Student: The target is tRNA-(Guanine-N1)-methyltransferase: MDGITSNLPDTALVTAELAWIEVGRVSDIPPAGARVVQSPHGDIAIFRTAEDEVFAIRNRCPHLGGPLSEGIVHGARVTCPLHNWVIDLASGGATGPDTGCTGTFPVQVEDGSIRLGLRLPVSAV

The starting antibody Fv is: VH: EVQLVQSGAEVKKPGSSVKVSCKASGYTFGSHAISWVRQAPGQGLEWMGEIIPIYGRTYYAQKFQGRVTITADESTSTAYMELSSLRSEDTAVYYCARGYEGSSNPYYWGQGTLVTVSS VL: NFMLTQPHSVSESPGKTVTISCTRSSGNILLNSVQWYQQRPGSAPTTVIYRDGERPSGVPDRFSGSIDSSSNSASLTISGLKTEDEADYYCQSGESFVRIRVFGGGTKLTVL

Computed backbone of the complex, before any changes:
Amino acid sequence: MDGITSNLPDTALVTAELAWIEVGRVSDIPPAGARVVQSPHGDIAIFRTAEDEVFAIRNRCPHLGGPLSEGIVHGARVTCPLHNWVIDLASGGATGPDTGCTGTFPVQVEDGSIRLGLRLPVSAV
Amino acid sequence: EVQLVQSGAEVKKPGSSVKVSCKASGYTFGSHAISWVRQAPGQGLEWMGEIIPIYGRTYYAQKFQGRVTITADESTSTAYMELSSLRSEDTAVYYCARGYEGSSNPYYWGQGTLVTVSS
Amino acid sequence: NFMLTQPHSVSESPGKTVTISCTRSSGNILLNSVQWYQQRPGSAPTTVIYRDGERPSGVPDRFSGSIDSSSNSASLTISGLKTEDEADYYCQSGESFVRIRVFGGGTKLTVL
């Protein structure tokens, strides 16, 4: 799949069309690193793995709320250094003995461009 | 209740440095970014930079890169902004601010610290 | 960096409605949440709108924020104007992938 499947963050209208918005390029993110989108849904961390996979999750550790974008990326996981919680980037869920999750967002990569799927406020419509 | 209490007004000579403190209370200090924003007399707000205390990570506006140093002391729940090589145009009120949940955009504001640079 | 452009001043009578614009010069305003701050003379700024349209606790519902994606702009609307609303108003936003914050030039609201 093109990375927009079961990790959609908004469950209220799963069949509803998302607004797909270009946020940048894969090359803007260091390998095994992250960049942040300062959205009206709260900050969203866009991760690039060493294997050039791209994931989008809420930039908030489920344990204490720290920014996951500043954590250590390894494989398709990120570790918050404060208490060693390991978060799976595809699911946003804690791994191992820990429980909890952070929200995920659909992402598409085409020709090196990253598009983020958002359900945006419609106040301008 | 989140509060940010800043150090008192300072008068400085050109070429010197100033270090303004911002003591935070009412939340877990390390979990949120602290931003620094200044306002020259009769002028608008100008973002200087921010720190994410649990990582010690700092970000600076290009205009201040090389002259500003932002630090945090988690044991005292205090952030600091130091501006060096002061000039008369650095005369301003300096604010610290904490972001809202999930963001570093300013939300809670300190009372401000007037720094006057005069010969 | 991008710029946020606000009118220098606006004025309106008590009880009326005013709208203050904030136009983003580059980048997509939809991706970068807009905050609005009120600053009375001699005081620190206070937040009146965050995340485009959310009000902090204690801010009256006559303050509202909106986004117009076609013009790449945000607006602060204050209805039922009171003399206490006379202040400077600043919009603020950031940039995706770069950790920067930019304020608009500010708008002086006069209530006559």

How does it sit?

Tutor: Every structure and effect on binding here comes from computation, not experiment. Numbering runs sequentially along each chain.

VL Phe97, in CDR-L3, nestles among target Val23, Gly24, Asp28, Ile29, Arg35, Val37 and Ile46. CDR-L1 covers target Ile21 and hydrogen-bonds to target Gln38, while CDR-L2 rests against target Pro40. In VH, CDR-H2 gathers around target Glu70, and CDR-H3 reaches target Asp43 and Arg60. This design is our baseline.

Student: VH Arg57 and Glu101 form salt bridges with target Glu70 and Arg60, respectively. Would dropping VH Arg57Val/Glu101Tyr from the panel mean missing a better binder?

Tutor: No, drop it; predicted binding declines, and no reliable pose emerges. Removing both charges probably costs those bridges, though this trial cannot separate the changes.

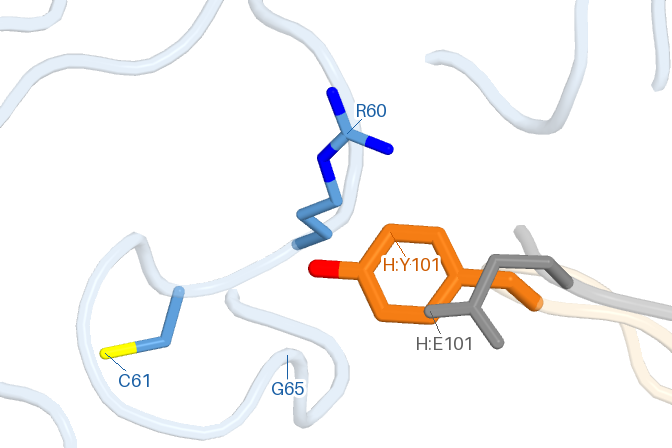
VH Glu101Tyr near target Arg60, Cys61 and Gly65, with the old side chain gray, the new one orange and target residues blue. The close-ups each come from a single predicted structure, whose polar contacts are dashed; only those that persist from model to model count as bonds in the text.

Student: VL Glu95 hydrogen-bonds through its backbone to target Gln38. Would VL Glu95His lose grip?

Tutor: Yes, its modelled grip loosens, and its placement is uncertain. Histidine has the same backbone groups, so that contact doesn't explain the decline.

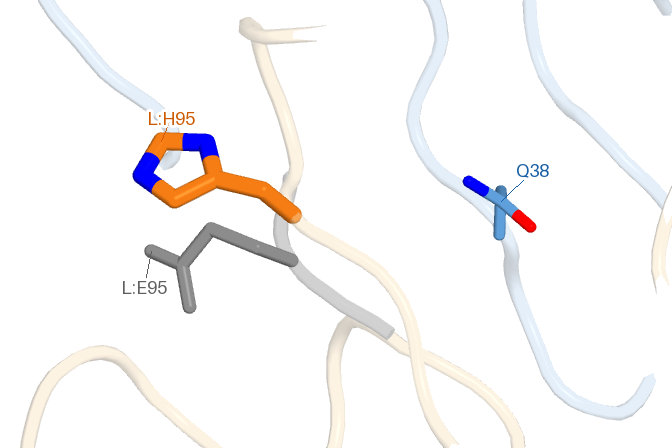
VL Glu95His beside target Gln38.

Student: VL Ser33 touches target Pro40 and shares a backbone hydrogen bond with target Gln38, while VL Phe97 fills the patch around target Val23. Does VL Ser33Tyr/Phe97Ile compromise binding relative to the baseline?

Tutor: Yes, it is predicted to, and the new contacts are unresolved. Tyrosine may crowd a tight spot, or isoleucine may cover the patch less well than a ring.

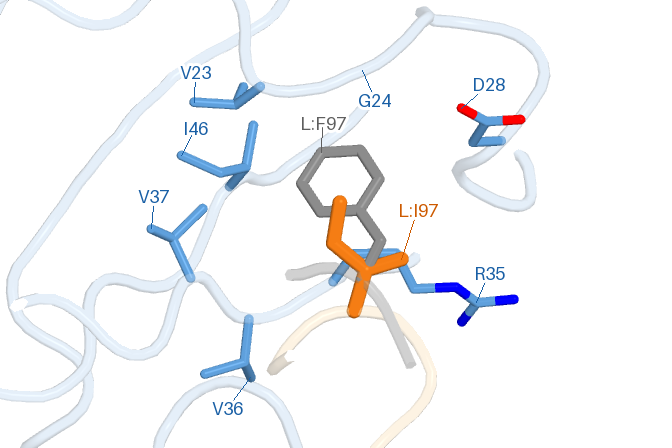
VL Phe97Ile laid onto the earlier design's pose, among target Val23, Arg35, Val37 and Ile46.

Student: VL Ser96 only grazes target Val23, Val36 and Val37. Should we expect VL Ser96Gly to improve the binder?

Tutor: No, expect a decline. There is no dependable structure to inspect, but glycine may make the loop too flexible beside VL Phe97.

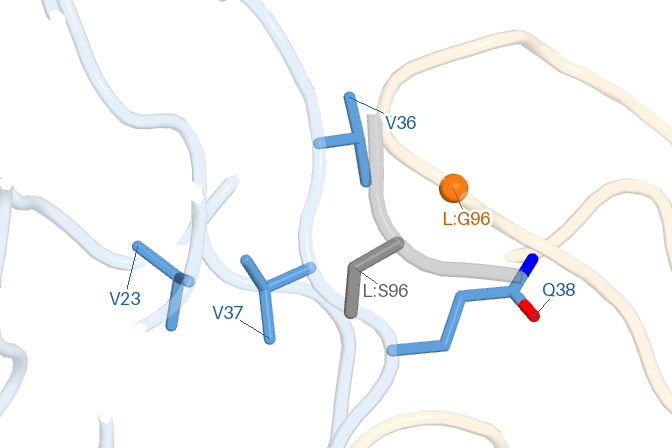
VL Ser96Gly near target Val23, Val36, Val37 and Gln38.

Student: VL Ser33Ile replaces just the serine beside target Gln38 and Pro40. Would I miss a better binder by skipping it?

Tutor: No, computed binding falls, with no settled pose. A branched side chain may hinder the close approach that a hydrogen bond between backbones requires.

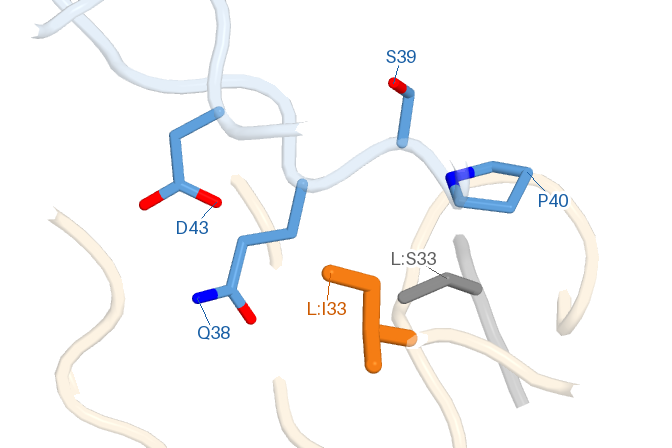
VL Ser33Ile with target Gln38, Ser39, Pro40 and Asp43.

Student: VL Phe97His swaps the ring lying against target Val23, Val37 and their neighbours. Would the grip loosen?

Tutor: Yes, the prediction is a looser grip, without a clear placement. Histidine is smaller and more polar, which probably suits this largely hydrophobic patch poorly.

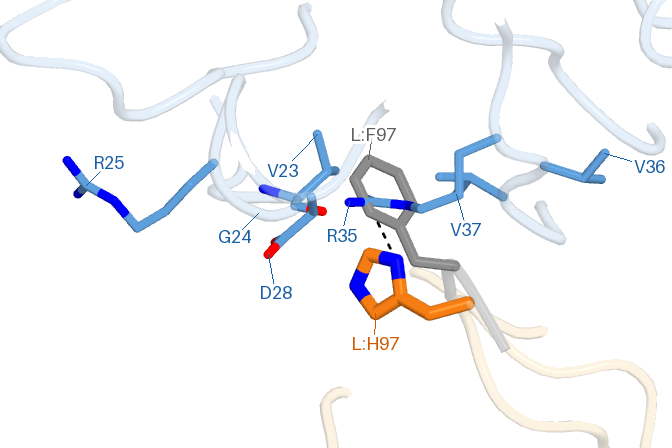
VL Phe97His among target Val23, Gly24, Asp28, Arg35 and Val37.

Student: VL Gly94 brushes target Gln38, and VL Arg99 forms a salt bridge with target Glu70. Does VL Gly94Gln/Arg99Leu compromise binding?

Tutor: Yes, predicted binding suffers, and the pose is unclear. Leucine cannot keep the bridge, and glutamine may not fit where glycine does; either could be responsible.

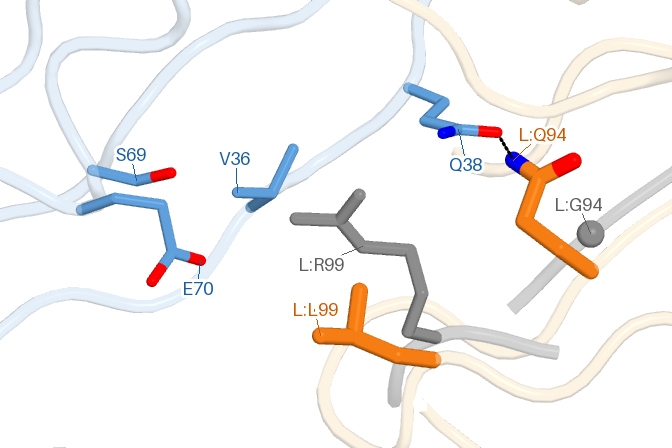
VL Gly94Gln/Arg99Leu with target Val36, Gln38, Ser69 and Glu70.

Student: VL Leu30 lies against target Ile21 and Leu120, and VL Ser96 skims the target's valines. Should VL Leu30Ser/Ser96Gln improve things?

Tutor: No, expect weaker binding. With no trustworthy pose, I can only suggest lost hydrophobic contact at VL position 30, crowding at 96, or both.

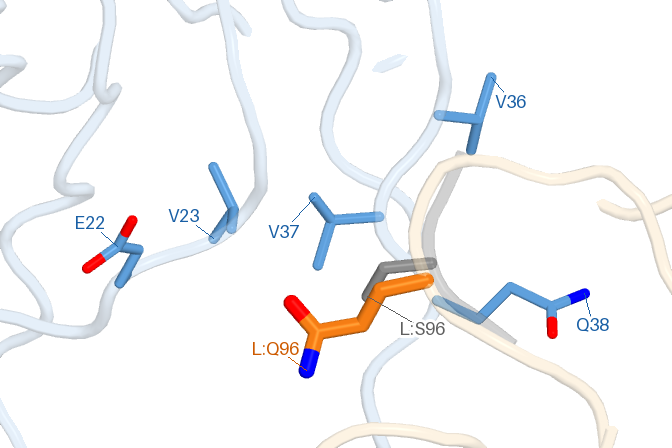
VL Ser96Gln near target Glu22, Val23, Val37 and Gln38.

Student: VH Tyr55 rests on target Pro67, Glu70 and Pro81. If I leave out VH Tyr55Phe, am I missing a better binder?

Tutor: No, it is predicted to bind less well, and its contacts are uncertain. Only the hydroxyl is removed, suggesting that a polar group is useful near target Glu70.

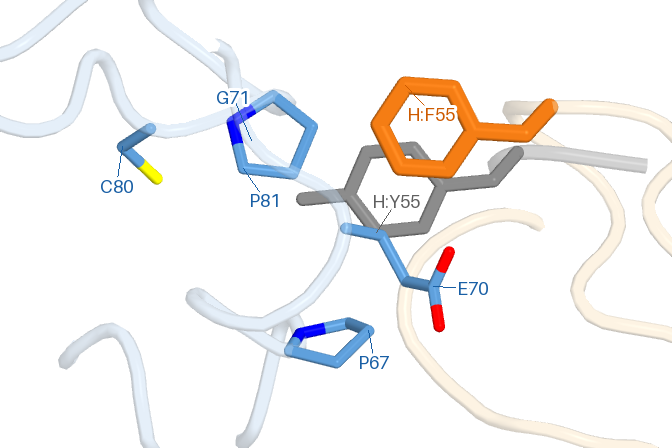
VH Tyr55Phe beside target Pro67, Glu70 and Pro81.

Student: VL Arg51 leans on target Pro40. Would a VL Arg51Lys variant lose grip?

Tutor: Yes, its computed grip weakens, leaving no convincing pose. Lysine keeps the positive charge, so charge alone is apparently not what this position needs.

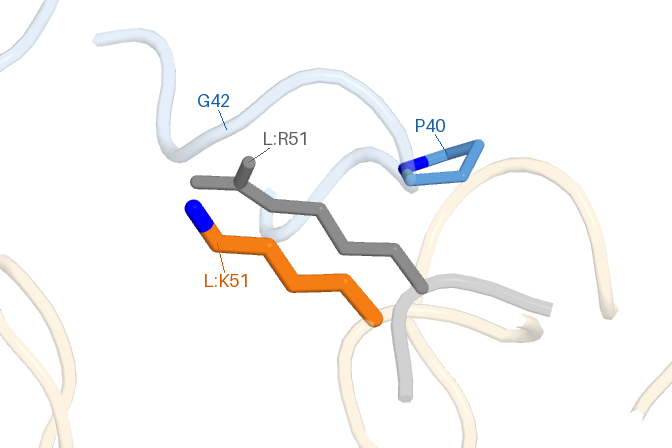
VL Arg51Lys near target Pro40 and Gly42.

Student: VL Ser96Val alters the serine at the edge of target Val23, Val36 and Val37. Does it compromise binding?

Tutor: Yes, in the model it does, and the geometry is unresolved. Since glycine also fares worse, the position may need something both small and polar, despite its hydrophobic neighbours.

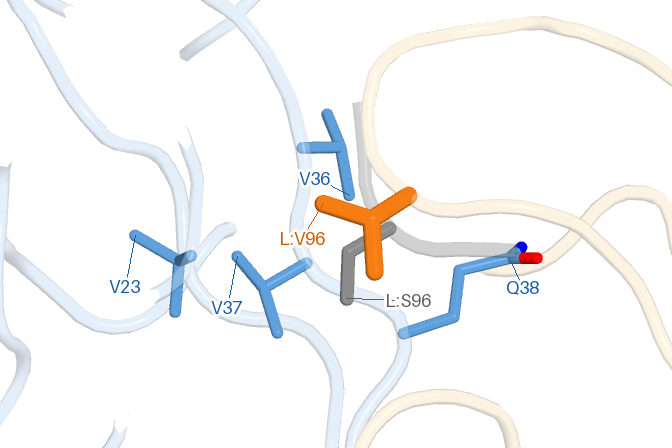
VL Ser96Val with target Val23, Val36, Val37 and Gln38.

Student: VH Ser104, in CDR-H3, has only slight contact with target Asp43. Should we expect improvement from VH Ser104Arg?

Tutor: No, expect a decline. No reliable pose shows arginine pairing with that aspartate, and its bulk may be hard to accommodate. The starting design remains the baseline.

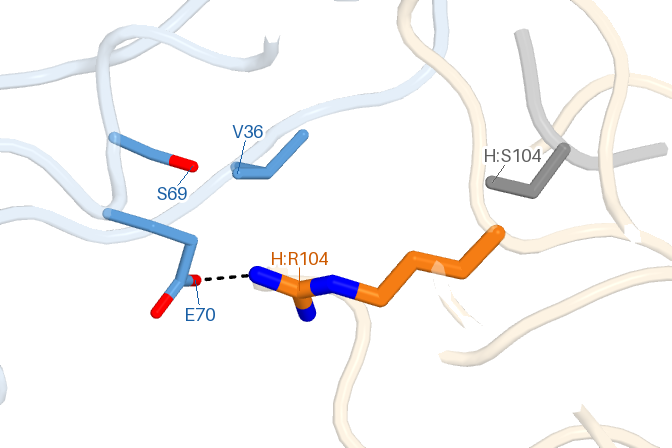
VH Ser104Arg with target Val36, Ser69 and Glu70.

Student: VH Gly102 shares a backbone hydrogen bond with target Asp43. Would dropping VH Gly102Asp mean missing a better binder?

Tutor: Yes, keep it; predicted binding is far better, and it becomes the baseline. The aspartate forms a salt bridge with target Arg58, touches target Gly42 and hydrogen-bonds to the backbone of target Asp43.

Meanwhile, VH Glu101 loses its packing and salt bridge with target Arg60, and VH Ile52 leaves target Pro67. The new charge pair probably anchors CDR-H3 well enough to outweigh those losses.

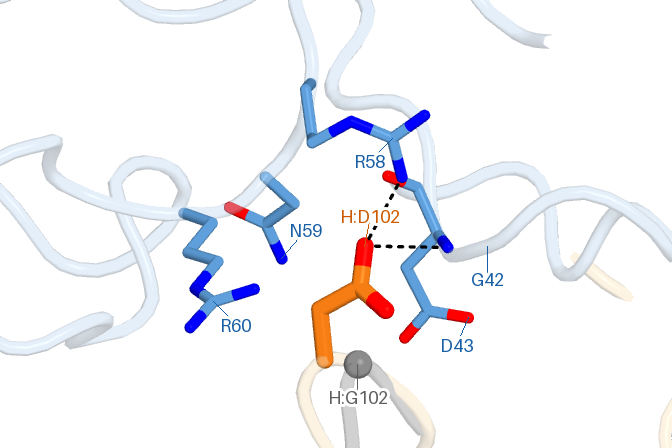
VH Gly102Asp among target Gly42, Asp43, Arg58 and Arg60.

Student: On that baseline, VL Arg51 still contacts target Pro40. Would VL Arg51Ile loosen the grip?

Tutor: Yes, the modelled grip is far weaker, with no credible placement. A branched, wholly nonpolar residue may fit poorly here, although the proline contact alone doesn't explain so large a loss.

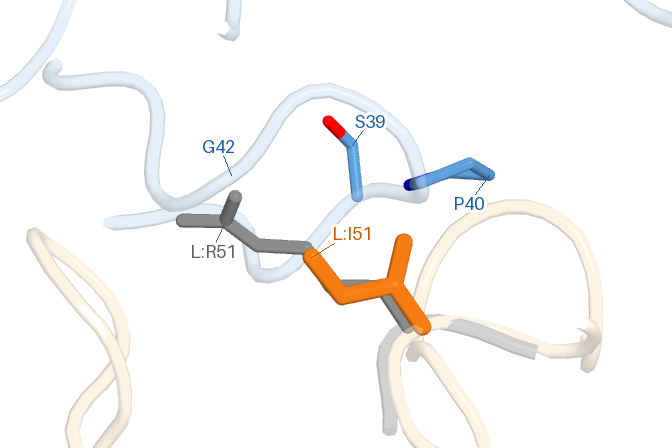
VL Arg51Ile beside target Ser39, Pro40 and Gly42.

Student: VL Leu31Ile/Arg51Gln changes that same arginine and the leucine covering target Ile21 and Val23. Does it compromise binding?

Tutor: No, it is a predicted improvement, and both changes join the baseline. VL Ile31 keeps those contacts and adds target Val37 and Leu118, while VL Gln51 still meets target Pro40. VH Asp102 now lies against target Arg58, and both it and VH Ser104 hydrogen-bond to target Asp43 through their backbones, replacing the aspartate's earlier bond.

Isoleucine may fit the hydrophobic surface better, and glutamine may preserve useful polarity, but neither change can be credited alone.

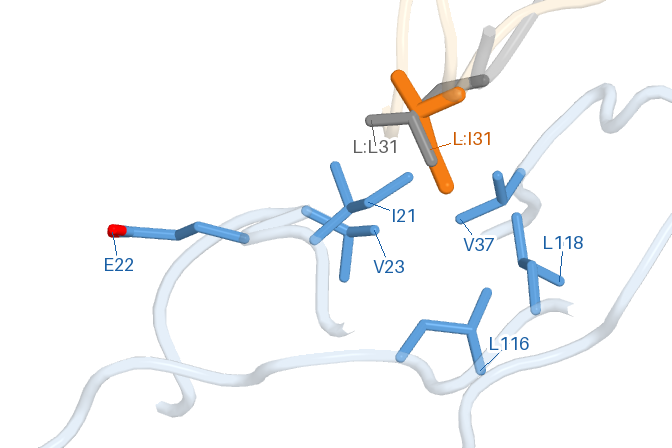
VL Leu31Ile among target Ile21, Val23, Val37 and Leu118.

Student: VH Tyr55 still sits against target Pro67, Glu70 and Pro81. If we introduce VH Tyr55Arg, should the binder improve?

Tutor: Yes, improvement is expected, and this becomes the baseline. Arginine lies along target Glu70 and hydrogen-bonds to its backbone. VH Ile54 gains contact with target Glu70 and Pro81, and VH Thr28 with target Leu82. Hydrogen bonds from VH Tyr59 to target Glu70 and from VL Arg101 to target Gln38 disappear.

Together with the phenylalanine result, this suggests that the position favors a long hydrogen-bond donor.

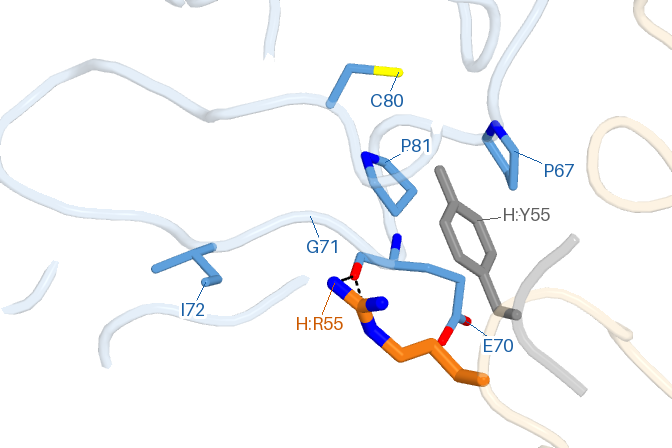
VH Tyr55Arg near target Pro67, Glu70, Gly71 and Pro81.

Student: VH Arg55Leu/VL Phe97Pro replaces that arginine at target Glu70 and the ring over target Val23 and Val37. Would omitting it cost me a better binder?

Tutor: No, drop it; computed binding is far worse, with no dependable pose. Leucine's side chain cannot donate the hydrogen bond, while proline removes the aromatic surface and may distort the loop. Their shares of the loss are unknown.

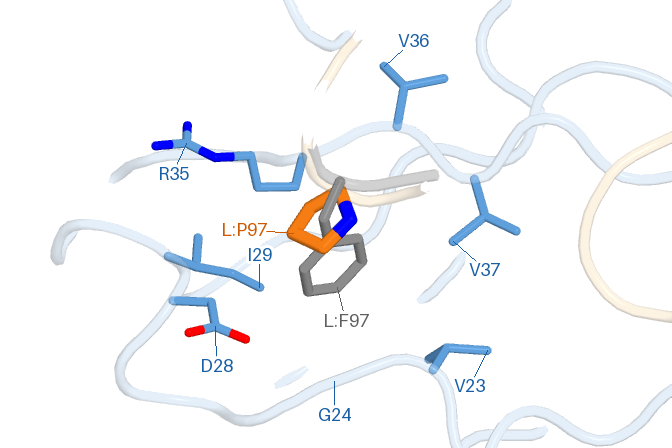
VL Phe97Pro among target Val23, Asp28, Ile29, Arg35 and Val37.

Student: Which design is best overall?

Tutor: The one carrying VH Tyr55Arg/Gly102Asp and VL Leu31Ile/Arg51Gln, predicted to bind far better than the start, with a confidently modelled interface: VH: EVQLVQSGAEVKKPGSSVKVSCKASGYTFGSHAISWVRQAPGQGLEWMGEIIPIRGRTYYAQKFQGRVTITADESTSTAYMELSSLRSEDTAVYYCARGYEDSSNPYYWGQGTLVTVSS VL: NFMLTQPHSVSESPGKTVTISCTRSSGNILINSVQWYQQRPGSAPTTVIYQDGERPSGVPDRFSGSIDSSSNSASLTISGLKTEDEADYYCQSGESFVRIRVFGGGTKLTVL

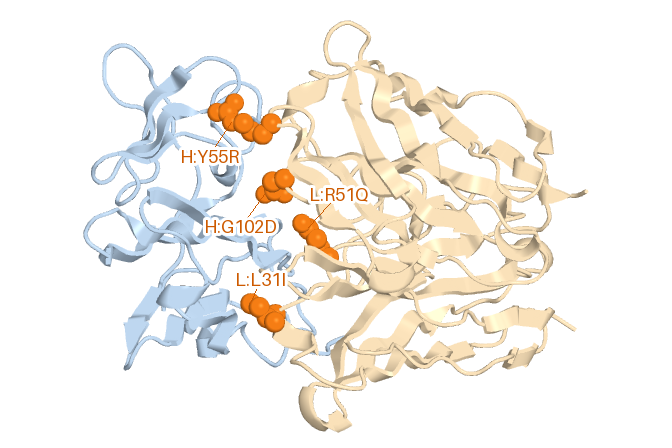
The whole final complex, with the target pale blue, the binder pale orange and side chains that differ from the start as orange spheres.

Student: What does this target want from a binder?

Tutor: In VL, the predictions favor a large nonpolar ring, Phe97, on the patch around target Val23 and Val37, with aliphatic residues at VL 30 and 31 over target Ile21. VL Ile31's other contacts do not persist in the final model. Small polar residues suit VL 33 and 96, where both serines end up hydrogen-bonded to the backbone of target Gln38. Against target Pro40, VL Gln51 is accommodated, at least alongside VL Ile31.

In VH, they favor complementary charges and hydrogen bonds: Asp102 with target Arg58, Glu101 with target Arg60 (a bridge present again in the final model), Ser104 with target Asp43, and Arg55 and Arg57 around target Glu70.

They argue against replacing VL Phe97 or Glu95, enlarging those serines, putting glycine at VL 96, using lysine or isoleucine at VL 51, or leaving VH 55 without a polar group.